Side-chain preferences of a helical minibinder against a cupin

The starting design was a 94-residue minibinder that lay against its target, a cupin, with its first helix making most of the contacts and its second helix adding a few at the edges.

Target sequence: MRHMNKHRTEPVNLPKGAAGLAEAWSPRVAGRVNDVLVKVARFDGDFVWHNHSDTDEAFLCLSGRLVIELREDDGERSVELTEGDLYVIPRGVFHCPHAPEGATVALFEATGVVNTGDTGGELTAPVDLDL

Starting binder sequence: SEEERRRRIEAQIEELREQLRPVNKEIADLYEDLSRTRKKRKRAEREQREGGKDKGAEIAENRAIEAALRAQIAELKVIHEALDDEIDRLKALL

Predicted structure:
């Protein structure tokens, strides 16, 4: 209740917001549309394998290069995103993002999602922290 | 009452989600191990190709580990799918 994301009266520049973050893998909420949060994050190096059982997750690359390894029903594959590329990870799909040269990314996903899913670990970030 | 019915269904869903969490974590940990093992195998293959070193035993060992990891993941995914299907069924009753 008291942890509602703040209402913003000025536009948010997503690339600048993401580039200003001190920590990698620490998404911050830039805005909210209905039950979907718009987050920004700095990606650097390798994340962890995880899934989100109940929620889809969209990645929009703002700068740099993002490679997402995926494990689907019968296949192993990767998708590469560069500036302006959007990709949606369906709920339940195990994946691992990588940004070996760094990337800034916008994320679109439901409220309450833990970034490491059920995997946990040291890369787990605070849930739905404001930018 | 209808409110009590919905609460019972929601509690059942939460119980299944608690069962799903360790399954999700184990699958993710196995994918991490698989990724790491593939990297080791590919490095050994490159060293054999480029360095002339005999890495055949290491390559074969990592391929066997990769196959075993994939088999373990497949078994857990059966359990995962069953839990997901039951959660979906219960959600449809809300």
């Amino acid at each position: 209740m008291r942890h509602m994301n703040k209402h913003r009266t000025e536009p948010v520049n997503l690339p600048k917001g993401a580039a200003g973050l001190a920590e990698a893998w620490s998404p911050r909420v830039a805005g909210r549309v209905n039950d979907v949060l718009v987050k920004v994050a700095r990606f650097d190096g390798d994340f962890v394998w995880h899934n989100h059982s109940d929620t889809d997750e969209a990645f929009l690359c703002l700068s740099g290069r993002l490679v997402i390894e995926l494990r689907e029903d019968d296949g192993e594959r990767s998708v590469e995103l560069t500036e302006g590329d959007l990709y949606v990870i369906p709920r339940g799909v195990f994946h691992c993002p990588h940004a070996p040269e760094g990337a800034t990314v916008a994320l679109f996903e439901a409220t309450g999602v833990v970034n490491t899913g059920d995997t946990g670990g040291e890369l787990t970030a605070p849930v739905d922290l404001d930018l | 009452s209808e409110e009590e019915r919905r609460r019972r269904i929601e509690a059942q869903i939460e119980e299944l989600r608690e069962q799903l969490r360790p399954v999700n974590k184990e699958i993710a940990d196995l994918y991490e191990d698989l990724s790491r093992t593939r990297k080791k195998r590919k490095r050994a293959e490159r060293e054999q190709r480029e360095g002339g070193k005999d890495k055949g035993a290491e390559i074969a060992e990592n391929r066997a580990i990769e196959a075993a990891l994939r088999a373990q993941i497949a078994e857990l995914k059966v359990i995962h799918e069953a839990l997901d299907d039951e959660i979906d069924r219960l959600k449809a009753l809300l």

At the centre, binder Ile27, Ala28, Tyr31 and Glu32 covered the target's aromatic pair, Trp49 and Phe94. Beside them, binder Asn24 hydrogen-bonded to target Asn51, Ser53 and Asp118, while basic binder residues formed salt bridges with target Asp54, Glu76 and Asp118. All structures here were computed, and every ranking reflects predicted rather than measured binding. Each binder mutant was made from, and compared with, the best design so far, called the baseline.

The E32Q mutant ranked far higher than the start and became the baseline. Both side chains packed against target Trp49, so the contacts alone did not explain the gain. A neutral amide probably suited this aromatic site, on a target with many acidic residues, better than a carboxylate.

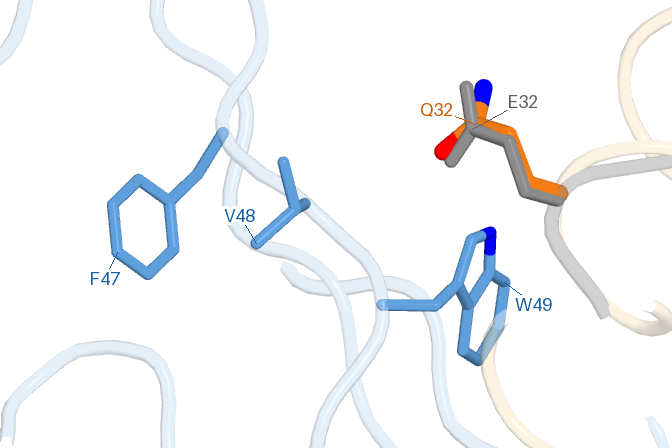
E32Q beside target Phe47, Val48 and Trp49, with the old side chain in gray, the new one in orange and target residues in blue. Only one of the repeated predictions is pictured each time, with dashes for its possible hydrogen bonds; the text follows the consensus of the predictions, so the two can differ.

Q32N left the ranking about where it was, and Gln32 stayed. The shorter amide still packed on target Trp49 and added a hydrogen bond to its backbone, while binder Ala28 lost contact with that residue. Either amide appeared acceptable.

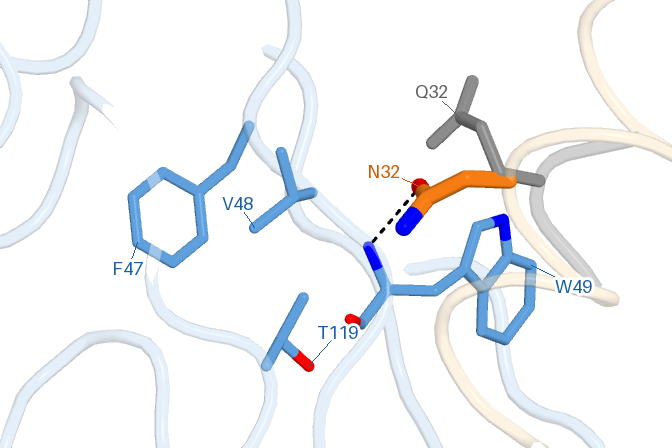
Q32N with target Phe47, Val48, Trp49 and Thr119.

With R21G, the design ranked far lower. Binder Arg21 had packed on target Asp118 and formed a salt bridge with it, whereas glycine scarcely reached it. Losing that contact, perhaps together with glycine's tendency to weaken helices, probably accounted for the fall.

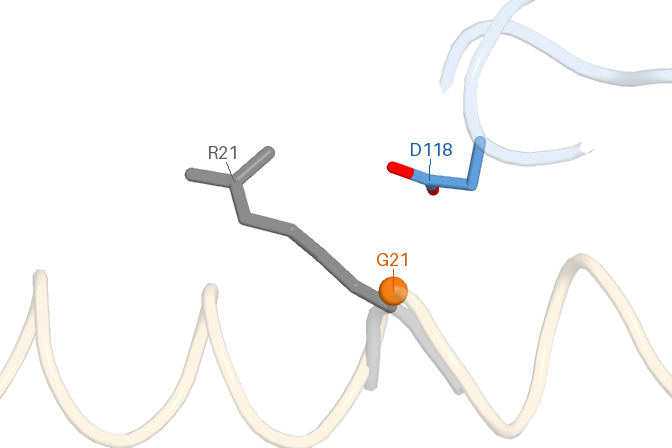
R21G next to target Asp118.

The double mutant N24E and A28S also ranked far lower, and no reliable pose was predicted. Glutamate would bring a negative charge to where binder Asn24 had hydrogen-bonded to target Asp118, and serine would put a hydroxyl where Ala28 had met target Trp49 and Phe94. Either could have been responsible.

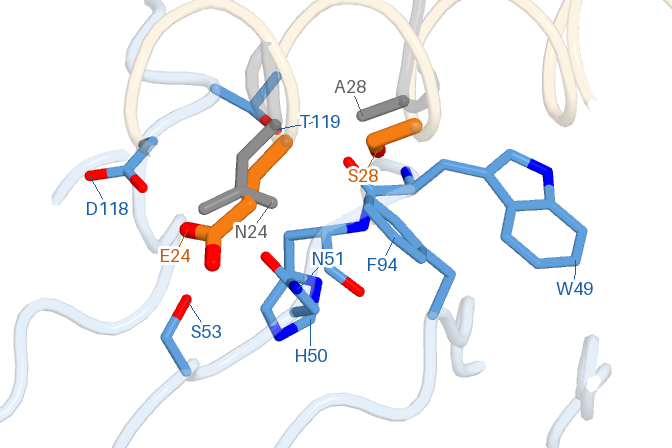
N24E and A28S laid onto the earlier pose, among target Trp49, Asn51, Ser53, Phe94 and Asp118.

I27V made no appreciable difference and was not kept. Valine packed on target Phe94 as isoleucine had, suggesting that the smaller branched side chain was sufficient. New contacts elsewhere, including binder His80 against the same ring, brought no evident benefit.

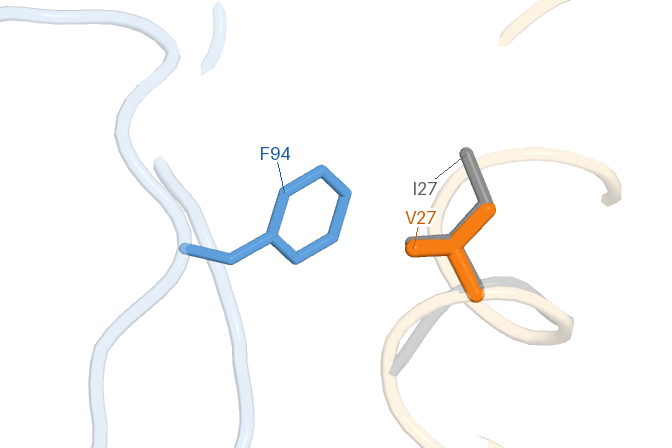
I27V against target Phe94.

Combining Q32N with E81R gave a mutant that ranked higher, and both mutations entered the baseline. Binder Asn32 again hydrogen-bonded to the backbone of target Trp49. On the second helix, Glu81 had lacked a stable partner, but Arg81 formed a salt bridge with target Asp73. Since Q32N alone had changed little, the charge reversal probably contributed, although it was never tested by itself.

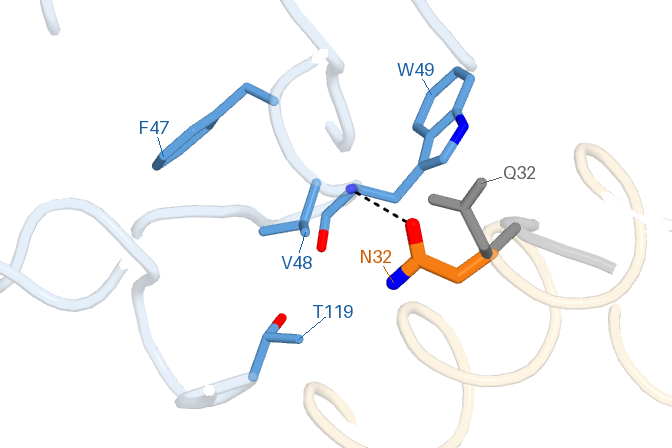
The Q32N mutation of this pair, with target Val48, Trp49 and Thr119.

The K77F mutant ranked level with the baseline and was set aside. Lysine had only brushed target Arg71 and Glu72, whereas phenylalanine packed on target Arg71 and Phe94. Binder Tyr31 meanwhile left Phe94 and hydrogen-bonded to target Arg71 and Glu76, so the new packing may have been more an exchange than an addition.

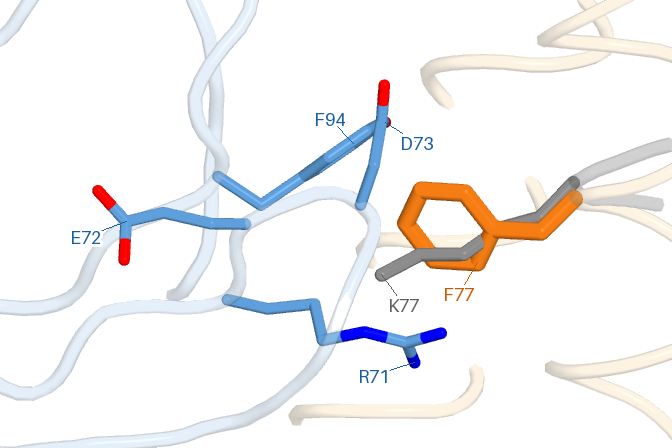
K77F among target Arg71, Glu72, Asp73 and Phe94.

R17H scarcely moved the ranking, and Arg17 remained. Histidine gave up the salt bridge to target Asp54 but packed against it and target Ser53. That ion pair was apparently dispensable.

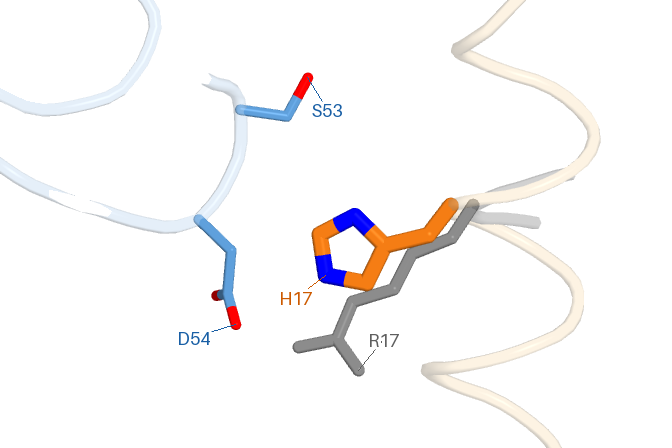
R17H beside target Ser53 and Asp54.

Y31L likewise ranked about the same and was not adopted. Leucine packed on target Trp49, Arg71 and Phe94, just as tyrosine had. In this background, hydrophobic bulk seemed to serve without an aromatic ring.

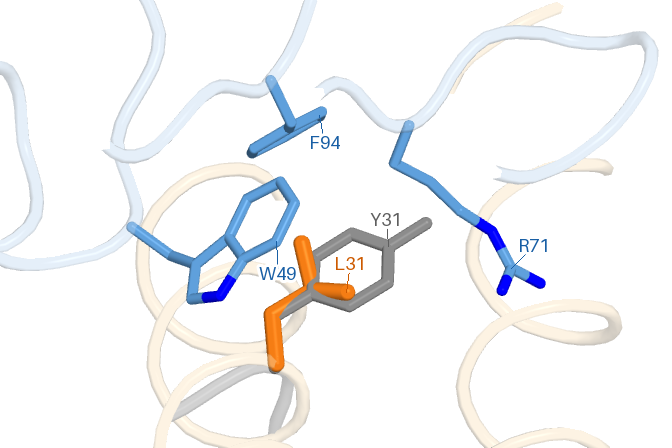
Y31L with target Trp49, Arg71 and Phe94.

After R81K, the ranking was essentially unchanged, and Arg81 was retained. Lysine made no lasting contact, so the salt bridge to target Asp73 was lost at little cost. Any earlier benefit at this position may therefore have come from replacing a negative charge with a positive one near an acidic loop.

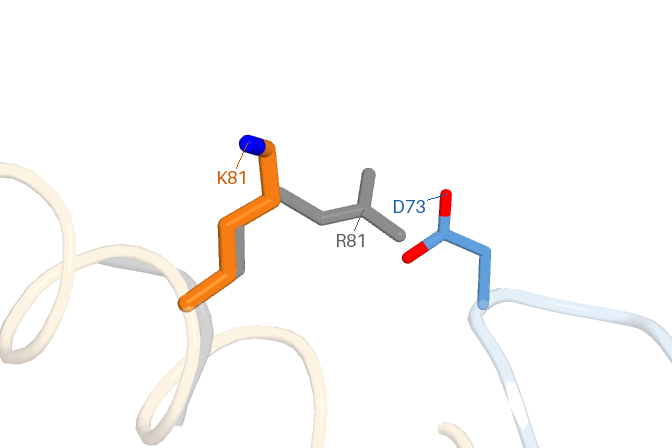
R81K near target Asp73.

Together, I27F and A28T ranked far lower and yielded no dependable pose. Binder Ile27 had rested on target Phe94, and Ala28 on target Trp49, Phe94 and Thr119. Both replacements were larger and may have crowded this closely fitted centre, though their effects could not be separated.

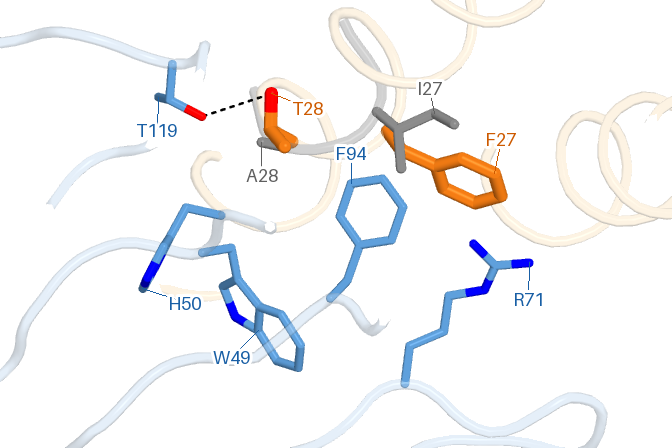
A28T and I27F with target Trp49, His50, Arg71, Phe94 and Thr119.

N32L ranked far lower than the baseline. Leucine still packed on target Trp49 but could not hydrogen-bond to its backbone, and binder Asn24 lost its contacts with target Asn51. Glutamine had served without consistently making that backbone bond, so the position probably favored a neutral polar group more than any particular bond.

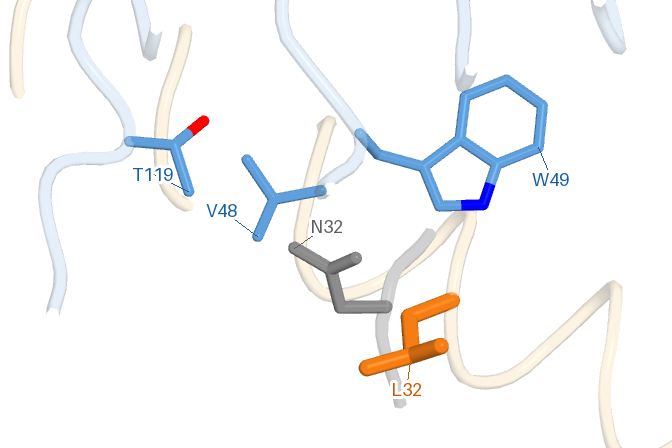
N32L beside target Val48, Trp49 and Thr119.

The pairing of I27V and K77F ranked higher, and both were carried forward. Binder Val27 kept the contact with target Phe94, while Phe77 packed across target Arg71, Glu72, Asp73 and Phe94. Binder Tyr31 again traded Phe94 for hydrogen bonds to target Arg71 and Glu76. Neither mutation had helped alone, although I27V had been tested on an earlier baseline. The smaller valine may have left room for the new ring to settle.

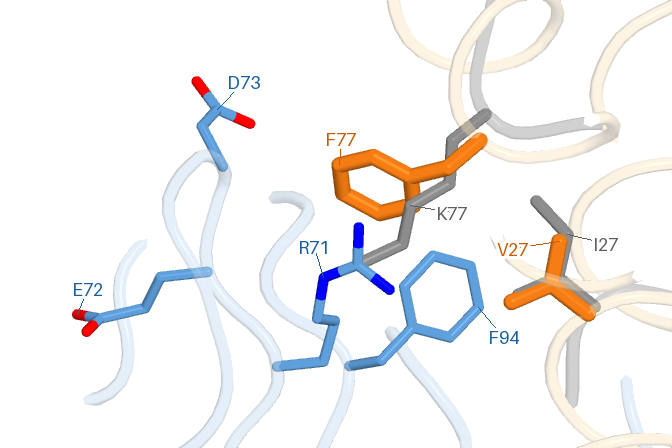
K77F and I27V with target Arg71, Glu72, Asp73 and Phe94.

A mutant carrying K39Y and I73E ranked lower. Tyrosine removed the salt bridge from binder Lys39 to target Asp46. Binder Ile73 had only grazed target Arg71, and glutamate found no steady partner. Binder Tyr31 also lost its hold on target Glu76. The lost ion pair and the more negative charge were both plausible causes.

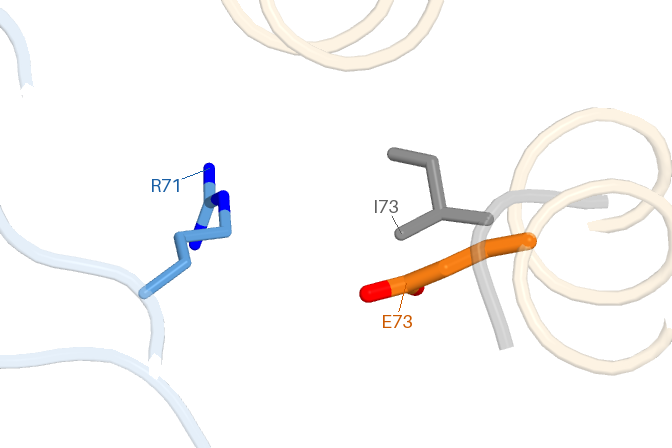
The I73E mutation of this pair, near target Arg71.

V27I with R81D ranked lower as well. Isoleucine still packed on target Phe94, but aspartate lost the contact that Arg81 had made with target Asp73, and the salt bridge from binder Asp84 to target Arg91 disappeared. Repulsion from Asp73 and renewed crowding near Phe77 would each fit the earlier mutants.

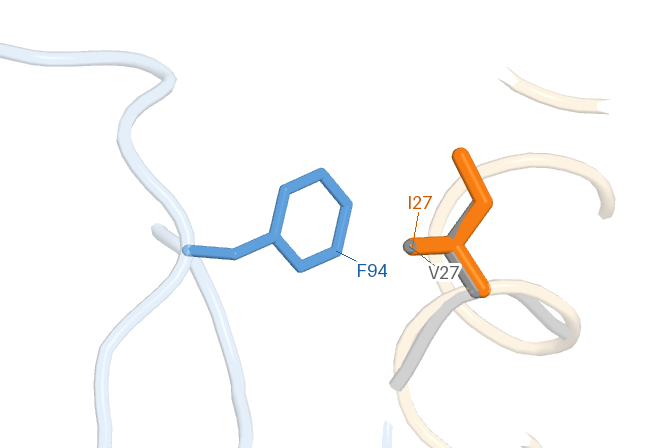
The V27I mutation of this pair, against target Phe94.

Y31W and N32A in combination ranked far lower. Tryptophan kept tyrosine's packing partners and added target Phe94, but lost the hydrogen bonds to target Arg71 and Glu76. Alanine gave up the packing on target Val48 and the backbone bond to Trp49, which it now hardly touched. The fall was consistent with a need for an amide at position 32, but tryptophan could have shared the blame.

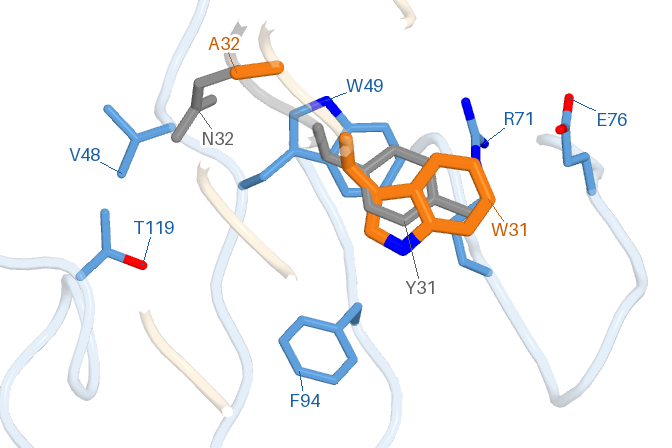
Y31W and N32A among target Val48, Trp49, Arg71, Glu76 and Phe94.

The best design overall therefore carried I27V, E32N, K77F and E81R. It ranked far higher than the start, and its interface was predicted with confidence.

Final binder sequence: SEEERRRRIEAQIEELREQLRPVNKEVADLYNDLSRTRKKRKRAEREQREGGKDKGAEIAENRAIEAALRAQIAELFVIHRALDDEIDRLKALL

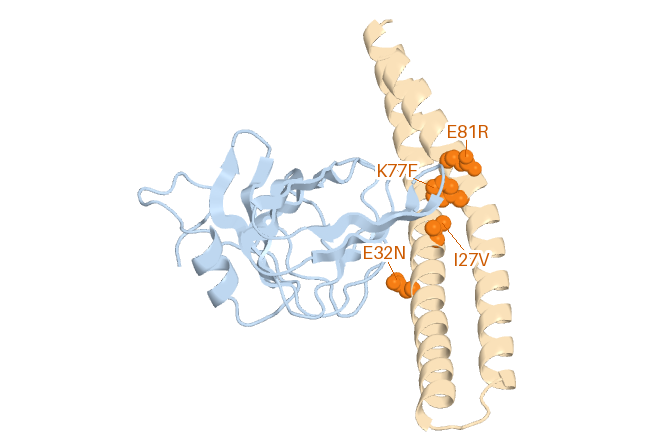
The final complex, with the target in pale blue, the binder in pale orange and the side chains that differ from the start as orange spheres.

The predictions favored a binder that fitted closely over target Trp49 and Phe94, with compact side chains at binder positions 27 and 28, tyrosine at 31 (leucine also served before Phe77 was adopted), and phenylalanine at 77 when paired with Val27. The clearest preference was for a neutral amide at 32, where glutamate and leucine ranked far lower. Around this centre, the favored designs kept binder Asn24 against target Asn51, Ser53 and Asp118, Arg21 against target Asp118, Lys39 by target Asp46, and a basic residue at 81 near target Asp73, while position 17 was more forgiving. The predictions argued against glycine at 21 and, on the less certain evidence of double mutants, against added bulk at 27 and 28 and new acidic side chains facing the target's acidic loops.